# Mutating a minibinder against a Pyrobaculum nucleotide binding domain protein

The target is the CobQ/CobB/MinD/ParA nucleotide binding domain-containing protein from Pyrobaculum calidifontis.

Target sequence: MPLKAAIGALYATPNVICITSGSKGGTGKTTFAAVAAYVWRSLGVPVRVAKTASAAGFYLVDLPAFRLDDVLFVKILSKCKALIYVVDEDFETLGSVERLHAAVRGEVYGVILNKVFRKPGEVFVKAYKRFGDVYVVPFDEKLAVHRAVGVPPFRVKSPATLAMAEAAVDLLLKNKF

Starting binder: MSKKEKEKKRKEVVSRIKELFLEALDGSENDEEFFEKFKELLRENKDFFASYSGGGFLSPFLLKLK

The predicted pose of the binder on its target:
């Protein structure tokens, strides 16, 4: 086997898990990525948070909000072993993720339904359950302002942080990383 | 063990880790203290985790906690 082909085979199955909300931003992807990476690291998983995967290793990629007709986005998406959707109770987000999901060939580990005020809307839970298990994360003001006050999200003592941590643990145990 | 029994056990492990995560967060003021405390809590509960035989990366890791 030529050296170039052997190197390609070494990178053929990188452990890259991508977080996306399609073309809609502001759903809390970066917050969830930070909490999940912290939880997984504390459990001994050698995960790094990145904007792209460039080498062998374990990556949690926090994808920016891309348009579906963006060629660069499609190229980055093709490198993802699996997806985690981080979404909110916004029909624009739902429509964006539905279009993304129709185009995706990879596995979806689950859906983080974030910023839920009191009780999750049945329309959103039912819609997202089509794509995978749904983890409900309540809205919490303390978590929402963590960047403004300089507190890492995983240090925020709130029901939202705990729900994100619980989801991260379940995702880790349920799926083959 | 049936598929349902495996899922129930996974949920029990998840709940326990969440509880230990919260306890470590409450008992720490920074990342170094958190990781030290959380690792200690996981070790104290190693017998509980030793019975978990579910899939995934975490299962072998938990069995080797000291």
């Amino acid at each position: 086997m030529p050296l170039k082909a052997a190197i390609g085979a070494l990178y053929a199955t990188p452990n890259v898990i991508c977080i996306t909300s399609g073309s809609k931003g502001g759903t809390g992807k970066t917050t969830f990525a930070a909490v999940a990476a912290y939880v997984w690291r504390s459990l001994g998983v050698p995960v790094r948070v990145a904007k792209t995967a460039s080498a062998a290793g374990f990556y949690l990629v926090d994808l920016p909000a891309f348009r579906l007709d963006d060629v660069l986005f499609v190229k980055i998406l093709s490198k993802c072993k699996a997806l985690i959707y981080v979404v909110d109770e916004d029909f624009e987000t739902l429509g964006s993720v539905e279009r993304l999901h129709a185009a995706v060939r990879g596995e979806v580990y689950g859906v983080i339904l974030n910023k839920v005020f009191r009780k999750p809307g049945e329309v959103f839970v039912k819609a997202y359950k089509r794509f995978g298990d749904v983890y409900v994360v309540p809205f919490d003001e303390k978590l929402a302002v963590h960047r403004a006050v300089g507190v890492p999200p995983f240090r925020v003592k709130s029901p939202a942080t705990l729900a994100m941590a619980e989801a991260a643990v379940d995702l880790l145990l349920k799926n083959k990383f | 063990m049936s598929k349902k029994e495996k899922e129930k056990k996974r949920k029990e492990v998840v709940s326990r880790i969440k509880e230990l995560f919260l306890e470590a967060l409450d008992g720490s003021e920074n990342d170094e203290e958190f990781f030290e405390k959380f690792k200690e809590l996981l070790r104290e509960n190693k017998d509980f985790f030793a019975s978990y035989s579910g899939g995934g990366f975490l299962s072998p890791f938990l069995l080797k906690l000291k």

Every structure and binding effect described here is a computational prediction, not a measurement.

## Mutant 1

With p.Ile17Leu, predicted affinity falls. Leucine in this helix 1 position reaches the same target residues as isoleucine, Leu43 and Val169, but the binder's Leu58 loses contact with Leu43. Moving the side-chain branch may disturb how these hydrophobic groups fit together. The starting design remains the template.

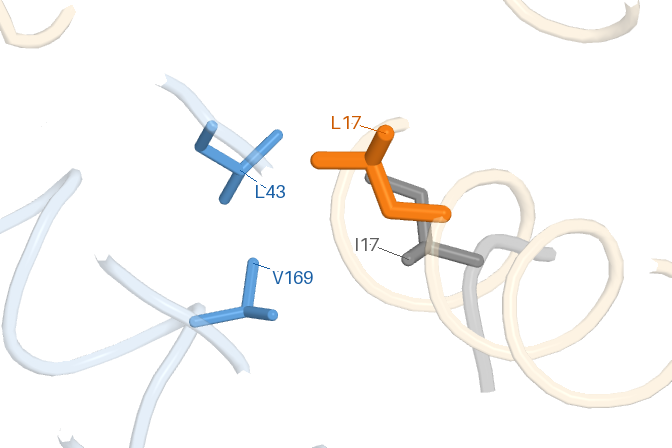
Close-up of p.Ile17Leu with target Leu43 and Val169, showing the old side chain in gray, the new in orange and target residues in blue. Only one of the repeated predictions is pictured each time, with dashes for its possible hydrogen bonds; the text follows the consensus of the predictions, so the two can differ.

## Mutant 2

The modelled interaction gets much weaker with p.Arg10Glu + p.Phe21Ala + p.Phe34Tyr, and no reliable complex emerges. In the template, Arg10 forms a salt bridge with target Asp170, Phe21 covers Tyr38, Val39 and Ala165, and Phe34 in helix 2 leans against Tyr38. Glutamate would face a like charge and alanine would leave a hydrophobic patch uncovered, but their effects cannot be separated.

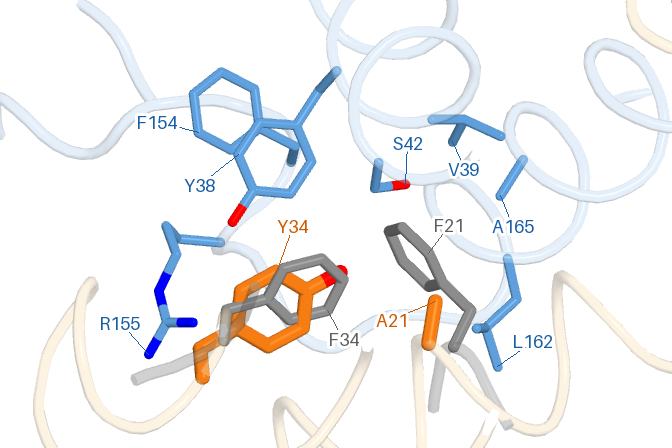
p.Phe21Ala and p.Phe34Tyr laid onto the template's pose, near target Tyr38, Val39 and Ala165.

## Mutant 3

For p.Arg10Ile + p.Asp26Glu + p.Phe57Ile, computed binding goes down sharply, leaving the binder's placement uncertain. Isoleucine cannot reproduce Arg10's salt bridge to target Asp170. Glutamate keeps the charge that pairs Asp26 with target Lys157, while Ile57 removes a helix 3 ring resting against target Val45. Arg10 is a shared suspect with mutant 2, though neither isolates it.

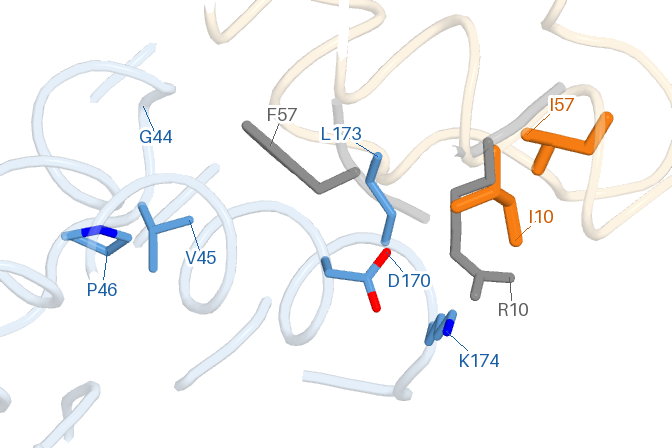
p.Arg10Ile and p.Phe57Ile with target Val45, Asp170, Leu173 and Lys174.

## Mutant 4

Predicted affinity rises with p.Val14Thr. Threonine has nearly the shape of valine and keeps this helix 1 position against target Glu166, Val169 and Asp170. Its hydroxyl adds a hydrogen bond to Asp170, a plausible source of the gain at a site that is partly hydrophobic and partly acidic. This mutant becomes the template.

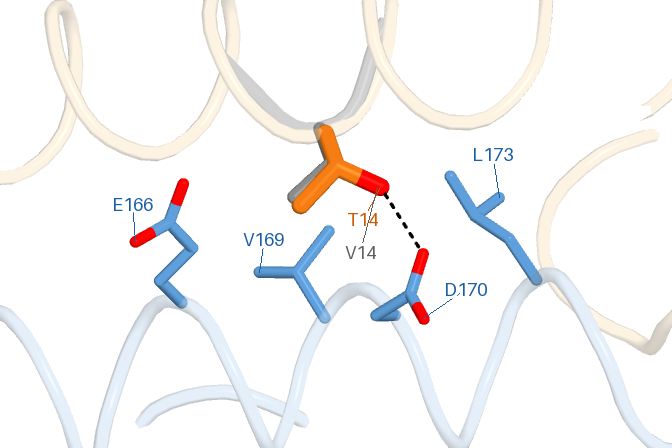
p.Val14Thr beside target Glu166, Val169, Asp170 and Leu173.

## Mutant 5

The combination p.Phe57Ile + p.Pro60Arg + p.Phe61Thr leaves computed binding about level. All lie in helix 3. Ile57 keeps target Val45 but loses target Tyr11, and Thr61 only grazes Leu43, where phenylalanine lay against both Leu43 and Gly44. Neither residue at position 60 makes a lasting target contact. These rings seem dispensable in this setting, and the template stays.

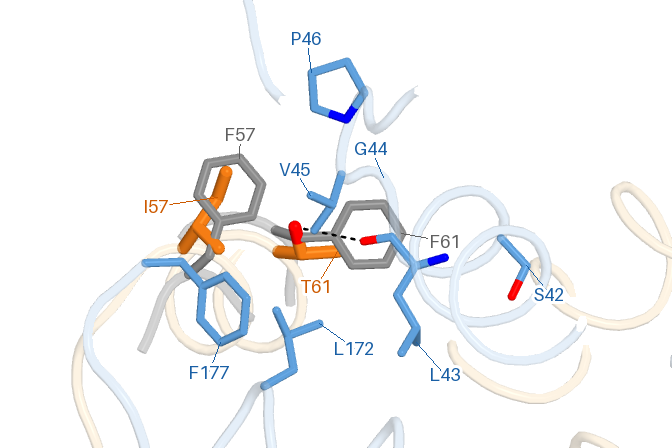
p.Phe57Ile and p.Phe61Thr near target Leu43, Gly44 and Val45.

## Mutant 6

On its own, p.Asp31Met is computed to be strongly unfavorable, and the binder no longer settles into a dependable position. In the template, Asp31 of helix 2 sits against target Tyr38 and hydrogen bonds to it. Methionine is longer and a poor hydrogen-bond partner, so this spot probably needs a short polar side chain.

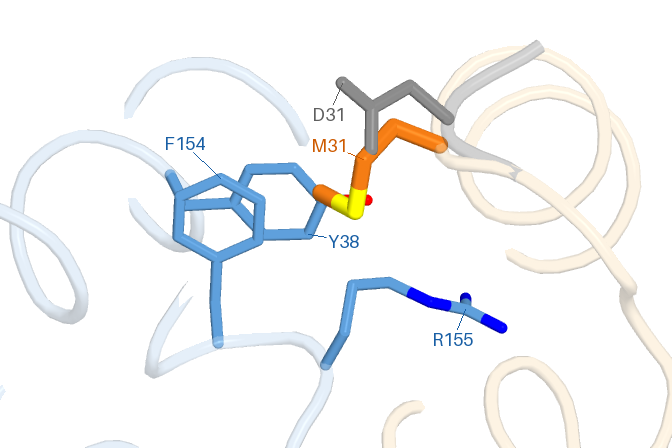
p.Asp31Met laid onto the template's pose, with target Tyr38, Phe154 and Arg155.

## Mutant 7

Introducing p.Val13Ile + p.Thr14Met + p.Gly56Arg makes the modelled interaction far weaker, with no trustworthy arrangement to inspect. Val13 normally touches target Leu173, Thr14 bonds to Asp170, and the loop residue Gly56 skims Leu172, Leu173 and Asn175. Every replacement is bulkier, so crowding is plausible, and methionine also gives up the hydroxyl.

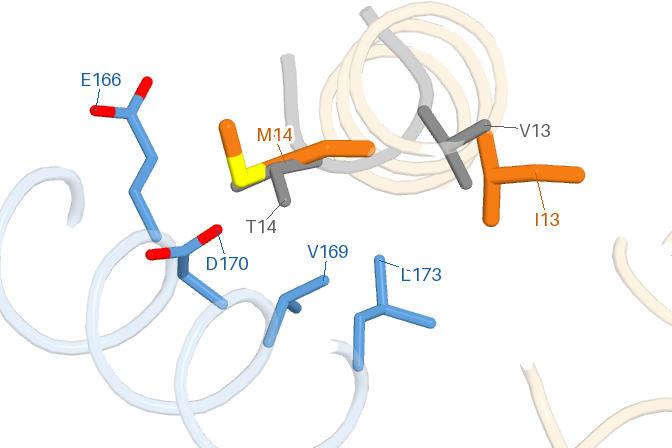
p.Thr14Met and p.Val13Ile with target Glu166, Val169, Asp170 and Leu173.

## Mutant 8

Computed binding goes down with p.Thr14Val + p.Leu25Gln + p.Phe57Ile. Val14 loses the hydrogen bond to target Asp170 and the contact with Glu166. Late in helix 1, Gln25 trades leucine's contact with target Arg155 for hydrogen bonds to the Phe154 and Val156 backbone, while the binder's Ser28 loses its bonds to Arg155. Ile57 leaves target Tyr11 and Val45 and just brushes Leu173. The new hydrogen bonds apparently do not repay these losses.

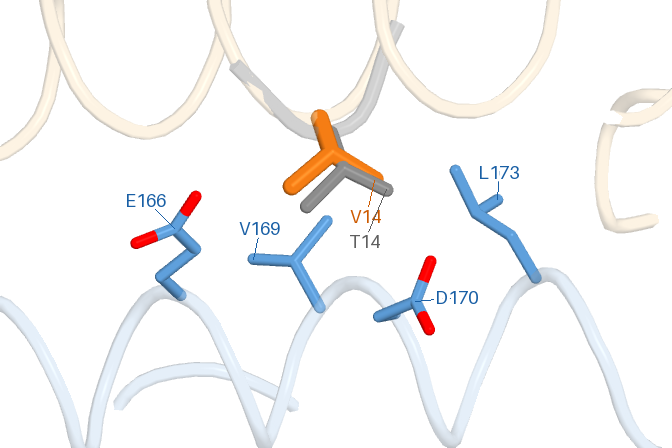
p.Thr14Val against target Glu166, Val169, Asp170 and Leu173.

## Mutant 9

With p.Ile17Arg + p.Lys18Arg + p.Leu58Ala, predicted affinity falls steeply and the binding mode is unresolved. Arg17 would push a charge between target Leu43 and Val169, while Ala58 would withdraw helix 3's leucine from Leu43, Leu172 and Leu173. Both look costlier than Arg18, which retains the charge that pairs Lys18 with target Glu166, though none is tested alone.

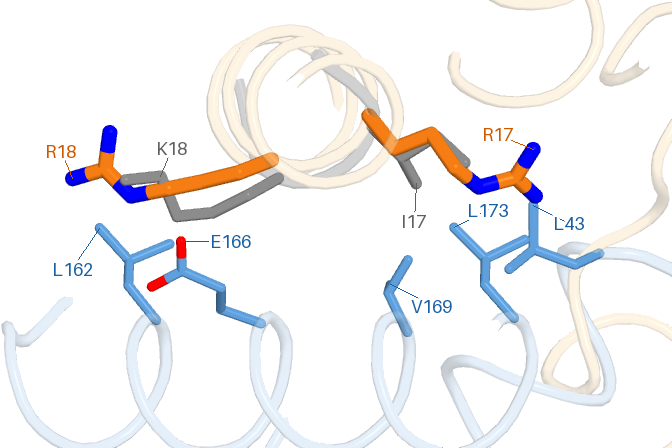
p.Lys18Arg and p.Ile17Arg laid onto the template's pose, near target Leu43, Glu166 and Val169.

## Mutant 10

The set p.Ile17Leu + p.Phe34Met + p.Phe61Thr is computed to be unfavorable. Leu17 still meets target Leu43 and Val169, and Met34 still meets Tyr38, but Thr61 has no stable partner. The binder's Asp31 also loses Tyr38, hydrogen bond included. The result agrees with mutants 1 and 6, pointing to either the leucine or the disturbance around Tyr38.

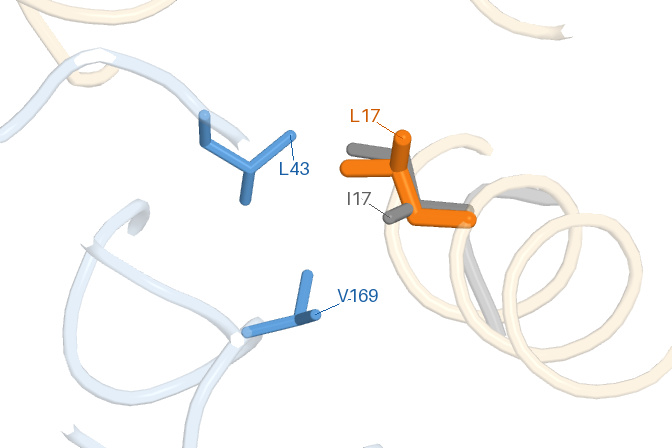
p.Ile17Leu with target Leu43 and Val169.

## Mutant 11

The modelled interaction gets much weaker under p.Thr14Ile + p.Phe21Met + p.Phe34Ile, which yields no convincing complex. Isoleucine at 14 adds bulk and cannot hydrogen bond to target Asp170. The other mutations remove aromatic rings that flank target Tyr38. Those rings may also support the binder's own fold, so the loss has several possible causes.

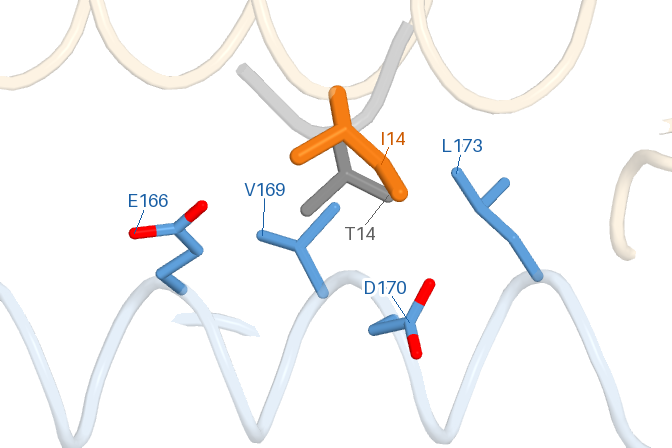
p.Thr14Ile near target Glu166, Val169, Asp170 and Leu173.

## Mutant 12

For p.Leu42Met + p.Gly55Asn + p.Pro60Arg, computed binding goes up. Gly55, in the loop before helix 3, only brushes target Leu173, whereas asparagine lies against Leu172 and Leu173 and hydrogen bonds to the Leu172 backbone. The binder's Phe57 also gains target Phe177. Met42 in helix 2 touches Leu43 less than leucine did, and Arg60 has no consistent partner. Asn55 is the likeliest contributor, though it is not isolated. All three mutations enter the template.

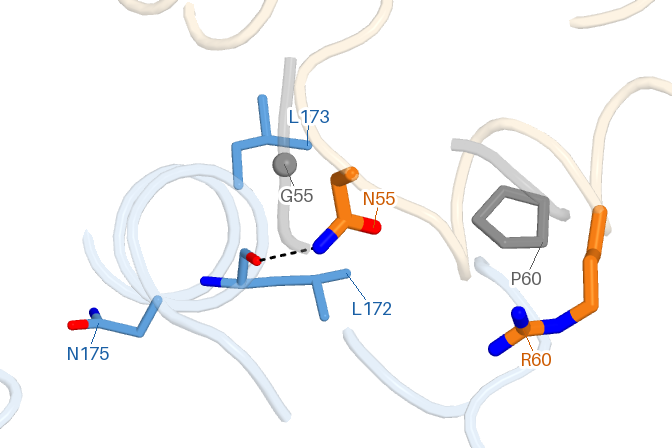
p.Gly55Asn and p.Pro60Arg with target Leu172, Leu173 and Asn175.

## Mutant 13

Adding p.Leu22Glu + p.Lys39Arg + p.Phe57Ile makes the modelled interaction stronger. Glu22 in helix 1 keeps leucine's contact with target Leu162, and position 39 in helix 2 stays clear of the target. Ile57 retains target Leu172 and Phe177 while releasing target Val45 and Phe58. The binder's Asn55 gains a hydrogen bond to the Asn175 backbone but loses some packing, and Asp26 loses its salt bridge to target Lys157. These mixed changes do not clearly explain the gain. This mutant is the new template.

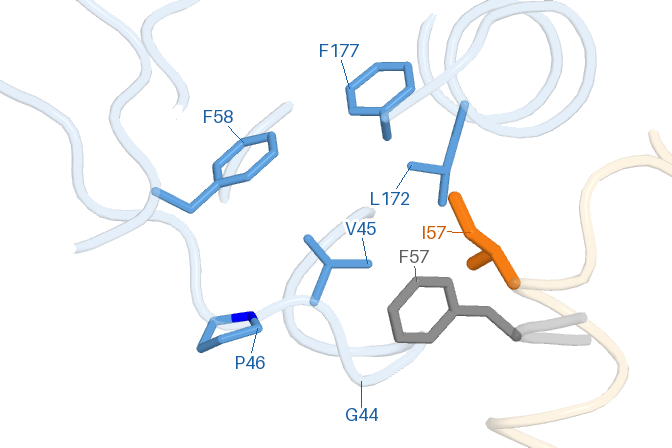
p.Phe57Ile among target Val45, Phe58, Leu172 and Phe177.

## Mutant 14

Predicted affinity falls a long way with p.Asp26Thr + p.Asp31Val + p.Phe34Gly, and the binder adopts a different pose. Val31 lacks aspartate's hydrogen bond to target Tyr38 and instead lodges among Tyr38, Phe154, Thr161, Leu162 and Ala165, bonding backbone to backbone with Phe154. Gly34 gives up Tyr38, and Thr26 loses a faint contact with target Lys157. As in mutant 6, replacing Asp31 accompanies loss of the original pose, although removing Phe34 may contribute.

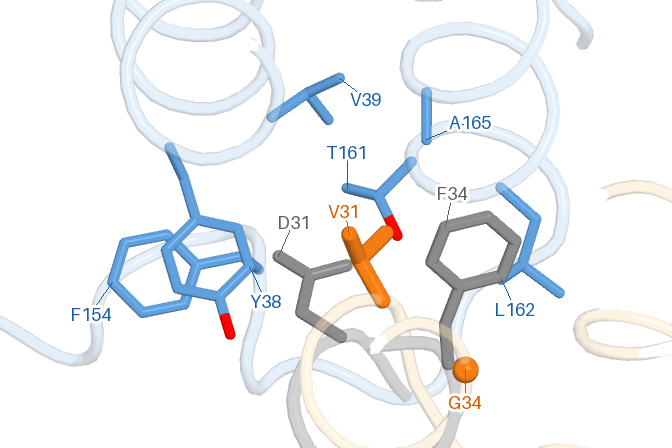
p.Asp31Val and p.Phe34Gly, with the template laid onto the new pose, near target Tyr38, Phe154 and Leu162.

## Mutant 15

Computed binding is essentially unchanged by p.Thr14Val + p.Lys18Val + p.Asn30Ser. Val14 loses the hydrogen bond to target Asp170, and Val18 touches Glu166 as lysine did. In the loop before helix 2, Ser30 makes a backbone hydrogen bond to target Arg155, which asparagine only grazed, and the binder's Asp26 regains its salt bridge to Lys157. These gains may offset the missing hydroxyl. The template stays.

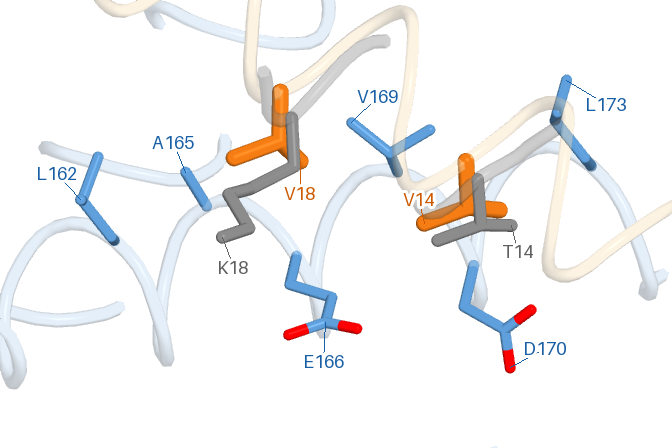
p.Thr14Val and p.Lys18Val with target Glu166, Val169 and Asp170.

## What the predictions favor

The best design is mutant 13, with far higher predicted affinity than the start and a confidently modelled interface. It carries p.Val14Thr + p.Leu22Glu + p.Lys39Arg + p.Leu42Met + p.Gly55Asn + p.Phe57Ile + p.Pro60Arg.

Final binder: MSKKEKEKKRKEVTSRIKELFEEALDGSENDEEFFEKFRELMRENKDFFASYSGNGILSRFLLKLK

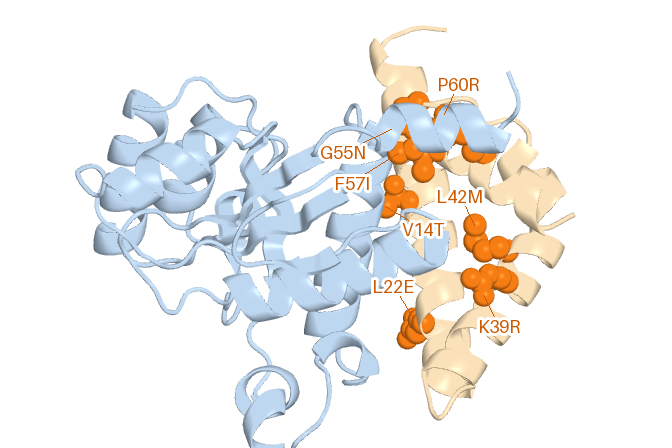
The final complex, with the target in pale blue, the binder in pale orange and side chains that differ from the start as orange spheres.

The predictions favor a hydrophobic center with well-placed polar groups around it. The binder's Ile17 fits target Leu43 and Val169 better than leucine does. Its aromatic Phe21, Phe34, Phe35 and Phe38 cover the target helix from Tyr38 to Leu43, while Asp31 supplies a hydrogen bond to Tyr38.

Target Asp170 is best met by positive charges at binder positions 10 and 11 and a small hydroxyl-bearing residue at 14. On the binder's flanks, Leu25 and Ser28 hold target Arg155, and Asn55 engages the backbone around target Leu172 to Asn175. Binder positions 57 and 61 can accept smaller side chains in some combinations.

The clearest things to avoid are leucine at binder position 17 and methionine at 31. Mutants with several changes also argue, less directly, against removing the charge at 10, adding bulk at 14, burying a charge at 17, or stripping the rings from 21 and 34.